# Mutating a minibinder against a riboflavin pathway enzyme

A loop phenylalanine stood out at the binding site, its ring touched by the starting binder's first two strands and its tail. It belonged to the target, diaminohydroxyphosphoribosylaminopyrimidine deaminase/5-amino-6-(5-phosphoribosylamino)uracil reductase. None of the binders was made or assayed; structures and outcomes alike were computed.

Target sequence: MIDQRMVDRRWLQAAIDMSRLCPATVTAYAVGAIVVDRDGTELARGYSRETGPFLHAEQQALAKLDGIPPDLSGATMYSSLEPCTTRGSFHRTCTELIVEARIRRVVVAMREPPVFADCVGIELLGKAGIEVTVLPEFAGQVKAINAAVIATAPGARAPSTG

Starting minibinder, 92 residues: GNKEQMEKLLSILAEKLEDLKARGVEVSENVEVVVDANGKVYVRIASEDPEDDIEIEGDANLDSEEAKEFYKSISELYKEIKGKPAKIVPPR

A model of the two together, with the target as the first chain:
């Protein structure tokens, strides 16, 4: 029997692999998100900018559940990066969407680096009673996929020329 | 080139920000910028009314250094009009 940590590693790797599908950019993260039910069945997946320049992976995964009234109380969302808590809108963040969907658990590879606005998605999810697991052994892949956007961010340190 | 396109976008952005300010419509200090691989630049600033959201686009394939300069120019323009600098936030 495969334990929960082994299941989580497989799905998180799949989310990271999905993030490689994102249209290339130097200004935006490449993120993949997969929603899995309590029985280990994939309900939906999404990736950054899948259907538009401002659409987030978590947002797109959840949008694919529209019109299907699934019980998400036992579901896990796997996301390659910490869900956002800041957007360029007065509208809902990915963290808020996850809370409103009543997803039980979130597994991420990496916190958002503090090179844009601060992100506190892990903290806010926890305060909403959602279990959050970070698997930092996957952070290296996420950093490599997102190296350009991290380097371009307004808070990024200039690379040494020596 | 890219500089001309960035200046065009900044001019359109200024016009839209001044219009919303004159009408008393609040806008977010968070600005989303996407530079895609197809040579497009997108800028979005949310307003308190979704119908007044600023969404503009231009034809420019900015590299990392050009994007940093564009962020700076946006922040300076926003501060000039709104009295505080914009925060550049990552779409993803």

Each candidate was built on the best design so far, called the parent sequence.

## Pro91Tyr

The predicted effect of Pro91Tyr was unfavorable for binding. In the binder's tail, Pro91 had rested against target Ala28 and Phe54 and shared a backbone hydrogen bond with target Tyr29. The mutant could not be placed reliably, so any role for added bulk or lost rigidity remained conjecture. Proline stayed.

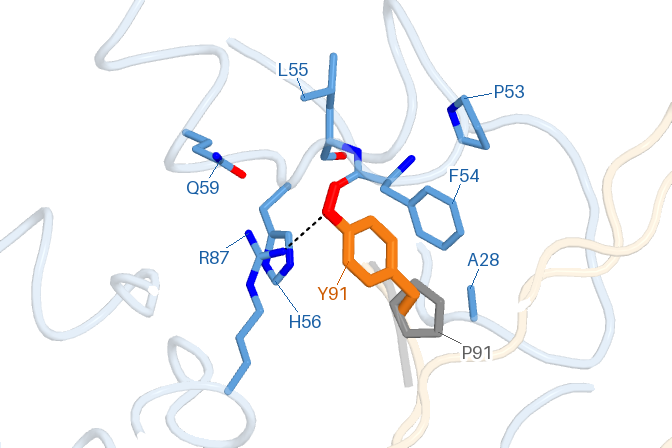
Pro91Tyr, with the old side chain gray, the new one orange, and target residues including Ala28 and Phe54 blue. Each close-up shows one of several predicted models, with close polar atoms joined by dashes; the text goes by what most predictions agree on, which may be fewer bonds.

## Val34Lys

Following Val34Lys, the target was expected to be bound far worse than by the parent sequence. Val34, on the binder's first strand, had contacted target Pro53 and Phe54. No dependable arrangement emerged for this discarded candidate, but a long, charged side chain plausibly suited that nonpolar patch poorly.

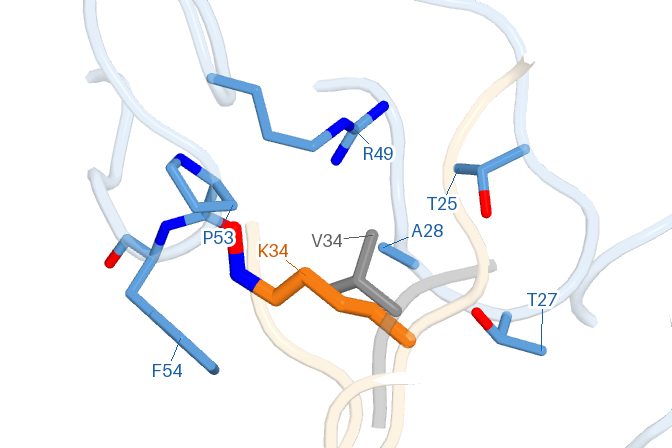
Val34Lys near target Arg49, Pro53 and Phe54.

## Tyr71Leu + Pro91Gln

Compared with the parent sequence, Tyr71Leu + Pro91Gln was predicted to reduce affinity. In the binder's second helix, leucine kept tyrosine's contact with target Thr27 but lost Thr152 and Pro154. Glutamine gained a hydrogen bond to target His56 while leaving Ala28. Either loss of packing could have mattered, and neither mutation was kept.

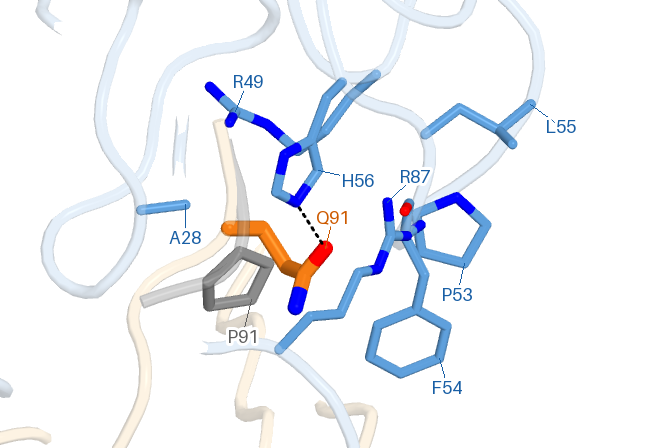
Pro91Gln near target Ala28, Phe54 and His56.

## Glu48Leu

The takeaway for Glu48Leu was that modelled binding held steady. Both side chains at this binder loop position lay against target Phe90, so a greasier partner for the ring apparently offered no advantage. Glutamate stayed.

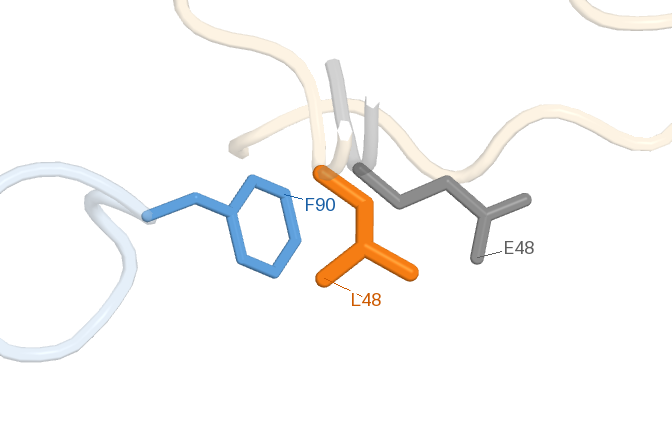
Glu48Leu beside target Phe90.

## Pro90Val + Arg92Lys

Pro90Val + Arg92Lys seemed to leave predicted affinity higher. Valine kept proline's contacts with target Tyr29 and Phe116 and added Ala28. At the binder's terminus, lysine preserved arginine's salt bridge to target Glu112 and hydrogen bond to the Glu82 backbone, while trading packing against Val31 for packing against Glu112. Neither mutation could be credited alone, and both entered the parent sequence.

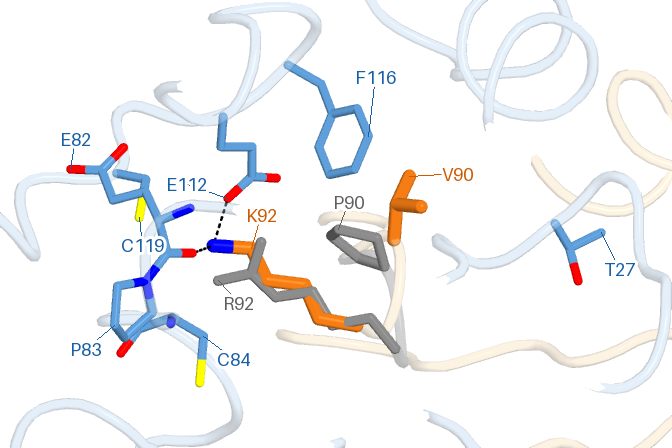
Pro90Val + Arg92Lys with target Glu82, Glu112 and Phe116.

## Ala37Ile + Tyr42Met

The computed effect of Ala37Ile + Tyr42Met was unfavorable for binding. Isoleucine pressed against target Ala24, which the loop alanine had only grazed, and methionine on the second strand kept tyrosine's contacts with target Pro53 and Phe54. However, binder Val34 and Ser64 lost packing against target Pro53 and Thr152, respectively, perhaps outweighing the gain. The pair was dropped.

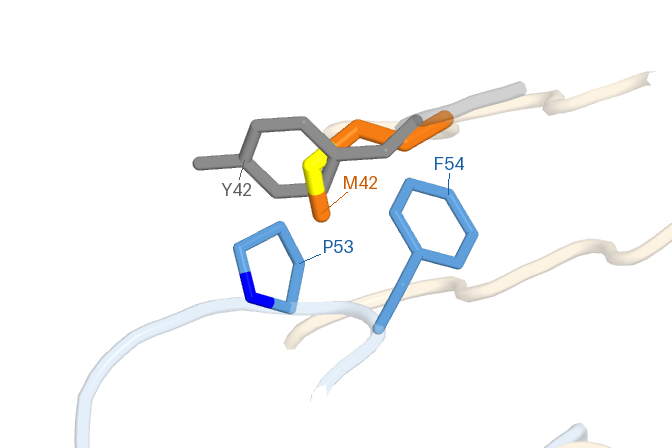
Tyr42Met beside target Pro53 and Phe54.

## Ala67Val

Following Ala67Val, predicted binding roughly matched that of the parent sequence, which was retained. Valine on the second helix settled against target Thr27 and Thr152, which alanine had scarcely reached. In a possible trade-off, binder Tyr71 left target Thr27, and binder Lys68 lost its hydrogen bond to target Ala151.

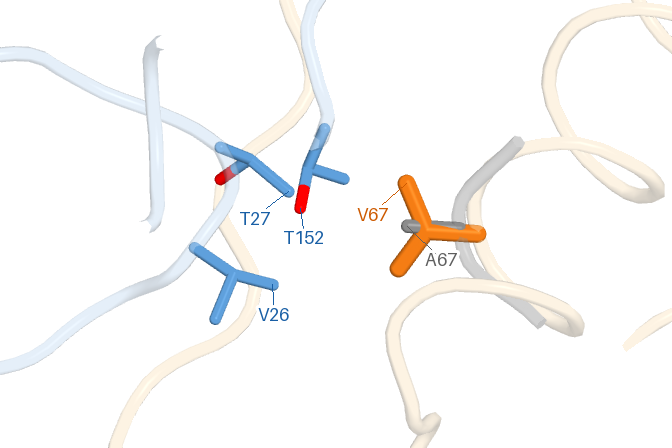
Ala67Val near target Val26, Thr27 and Thr152.

## Ser47Ala + Lys92Arg

Relative to the parent sequence, Ser47Ala + Lys92Arg was predicted to weaken affinity. Binder loop position 47 remained marginal to the interface. Arginine regained target Val31 and kept the Glu112 salt bridge, but lost lysine's packing against that glutamate; binder Val34 and Ser64 also lost contacts. The rejected pair suggested a preference for lysine without isolating it.

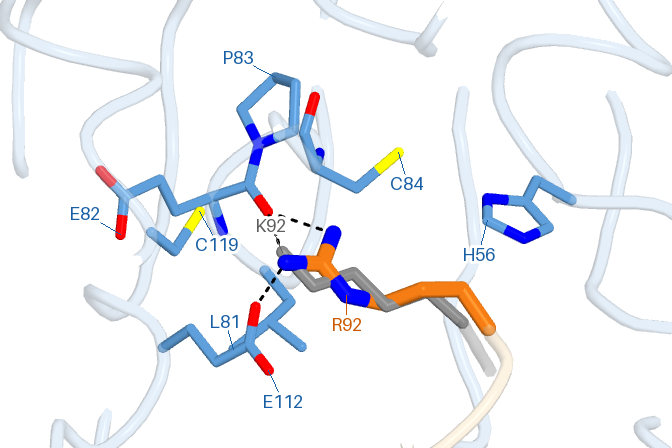
Lys92Arg among target His56, Glu82, Cys84 and Glu112.

## Val90Ala

For Val90Ala, the finding was that computed binding improved. Alanine gave up target Ala28 but still met Tyr29 and Phe116. Binder Tyr71 and Ile88 now also reached target Phe116, and Ile88 formed a backbone hydrogen bond with target Ala117. The smaller side chain probably let its neighbors approach, and it was carried forward.

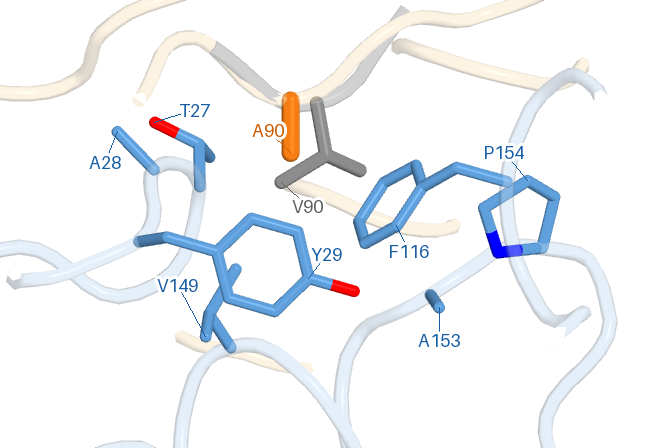
Val90Ala near target Ala28, Tyr29 and Phe116.

## Val89Ile

Val89Ile appeared to leave predicted affinity where it was. On the binder's fourth strand, either residue merely brushed target Phe116 and Ala117, so the extra carbon seemingly found little to do. Valine stayed.

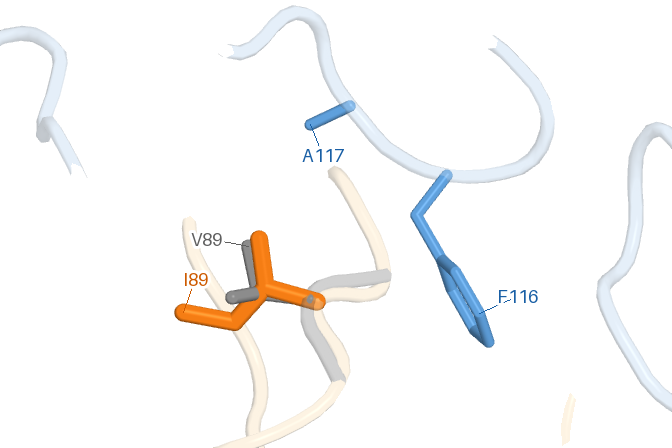
Val89Ile beside target Phe116 and Ala117.

## Glu48Val

The modelled effect of Glu48Val was neutral for binding, and it was not adopted. Valine lost glutamate's contact with target Phe90 and found no lasting replacement. Together with the leucine candidate, this implied that the contact contributed little.

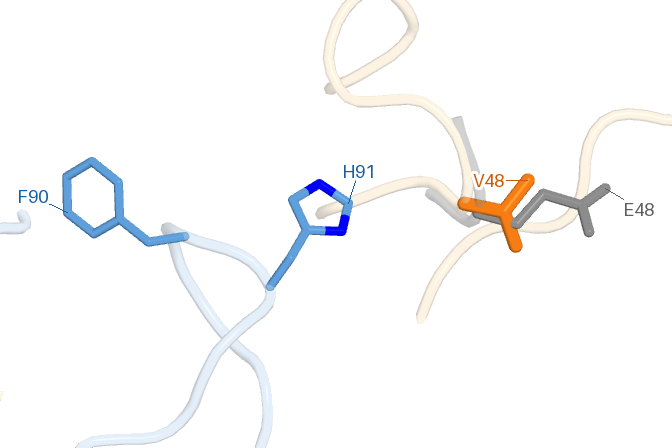
Glu48Val near target Phe90 and His91.

## Ala46Ile

Following Ala46Ile, the target was predicted to be bound better than by the parent sequence. In this binder loop, alanine had touched only target His91; isoleucine spanned Ser89, Phe90 and His91 and made a backbone hydrogen bond with Gly88. Binder Glu32 also engaged target Arg87 and Gly88, although binder Asn30, Glu48 and Tyr71 lost contacts. The larger, branched side chain may have seated the target loop more snugly. It joined the parent sequence.

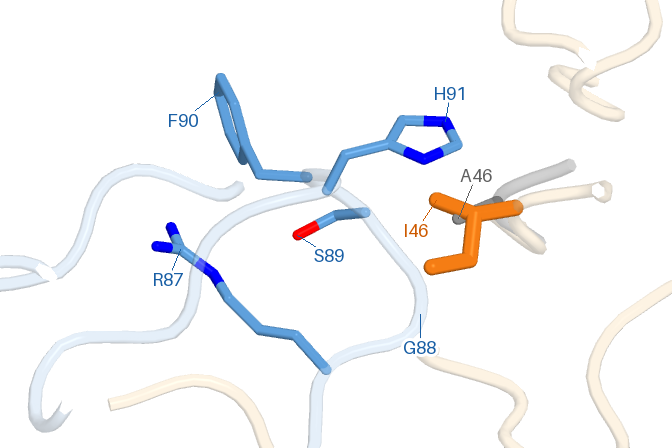
Ala46Ile along the target stretch from Arg87 to His91.

## Ser47Thr

Compared with the parent sequence, Ser47Thr was predicted to preserve affinity. Like serine, threonine only skimmed target His91, and a new hydrogen bond from binder Glu32 to the target Ser89 backbone brought no evident benefit. Serine stayed.

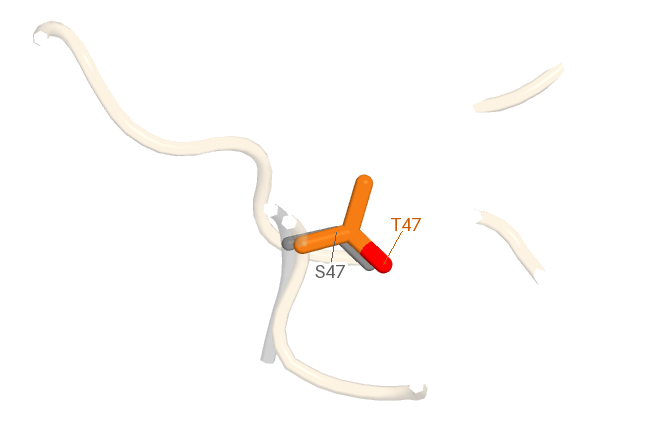
Ser47Thr, with no target residue near enough to draw.

## Glu32Tyr + Lys92Arg

The takeaway for Glu32Tyr + Lys92Arg was that modelled binding deteriorated sharply. On the first strand, tyrosine exchanged glutamate's hydrogen bonds to target Gly88 and Ser89 for bonds to Thr86, and binder Ile45 and Ile46 lost their backbone bonds to target Gly88. Arginine added bonds to target Ala57 and Pro83. The bulky ring may have disturbed the loop pairing, but arginine had also appeared in an earlier losing pair and could have contributed. Both were dropped.

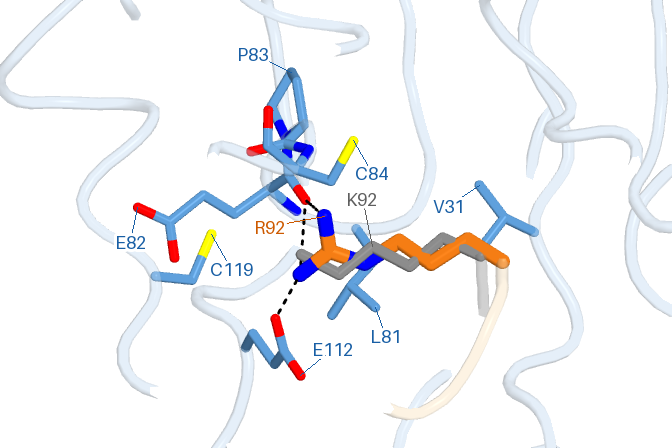
Lys92Arg among target Val31, Glu82, Pro83 and Glu112.

## Tyr42Phe

Tyr42Phe seemed to leave computed affinity about unchanged. Either ring lay against target Pro53 and Phe54, suggesting that the hydroxyl was dispensable. Tyrosine stayed.

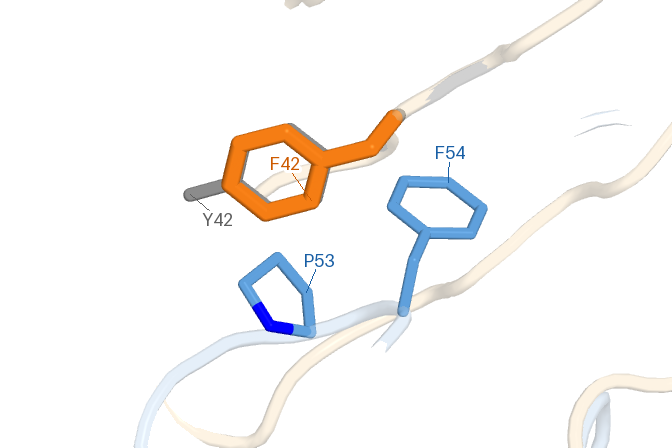
Tyr42Phe beside target Pro53 and Phe54.

## What the target wanted from a binder

The best design was the Ala46Ile candidate. It differed from the start by Ala46Ile + Pro90Ala + Arg92Lys and was predicted to bind far better, with a confidently modelled interface.

Final sequence: GNKEQMEKLLSILAEKLEDLKARGVEVSENVEVVVDANGKVYVRIISEDPEDDIEIEGDANLDSEEAKEFYKSISELYKEIKGKPAKIVAPK

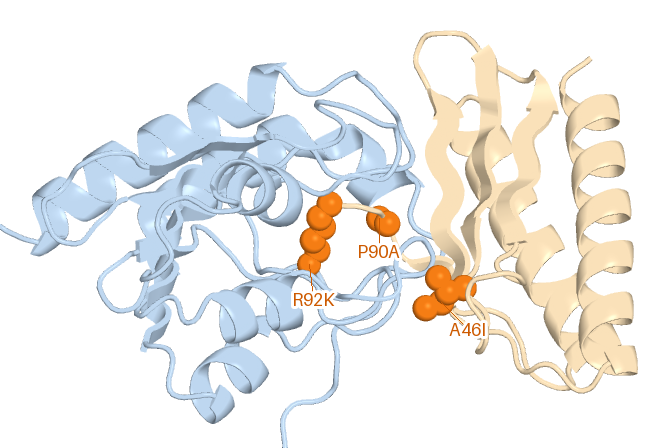
The final complex, with the target pale blue, the binder pale orange, and side chains differing from the start as orange spheres.

In the binder's tail, the predictions favored a small alanine at 90 beside target Phe116, proline at 91, and a positive charge at 92 facing target Glu112. Lysine looked preferable there, although that position was never varied alone. Along the target loop from Arg87 to His91, they favored a branched hydrophobe at binder position 46, with Glu32 retained for hydrogen bonding. Binder Val34 and an aromatic ring at 42 covered target Pro53 and Phe54, while binder Tyr71 and Ile88 met target Phe116 and Pro154.

The predictions argued against lysine at 34 and tyrosine at 91 and, from paired mutations only, against tyrosine at 32 or leucine at 71. The mutations tried alone at 47, 48, 67 and 89 gained nothing. A mutation's own contacts were an incomplete guide, and had to be weighed alongside those its neighbors gained or lost.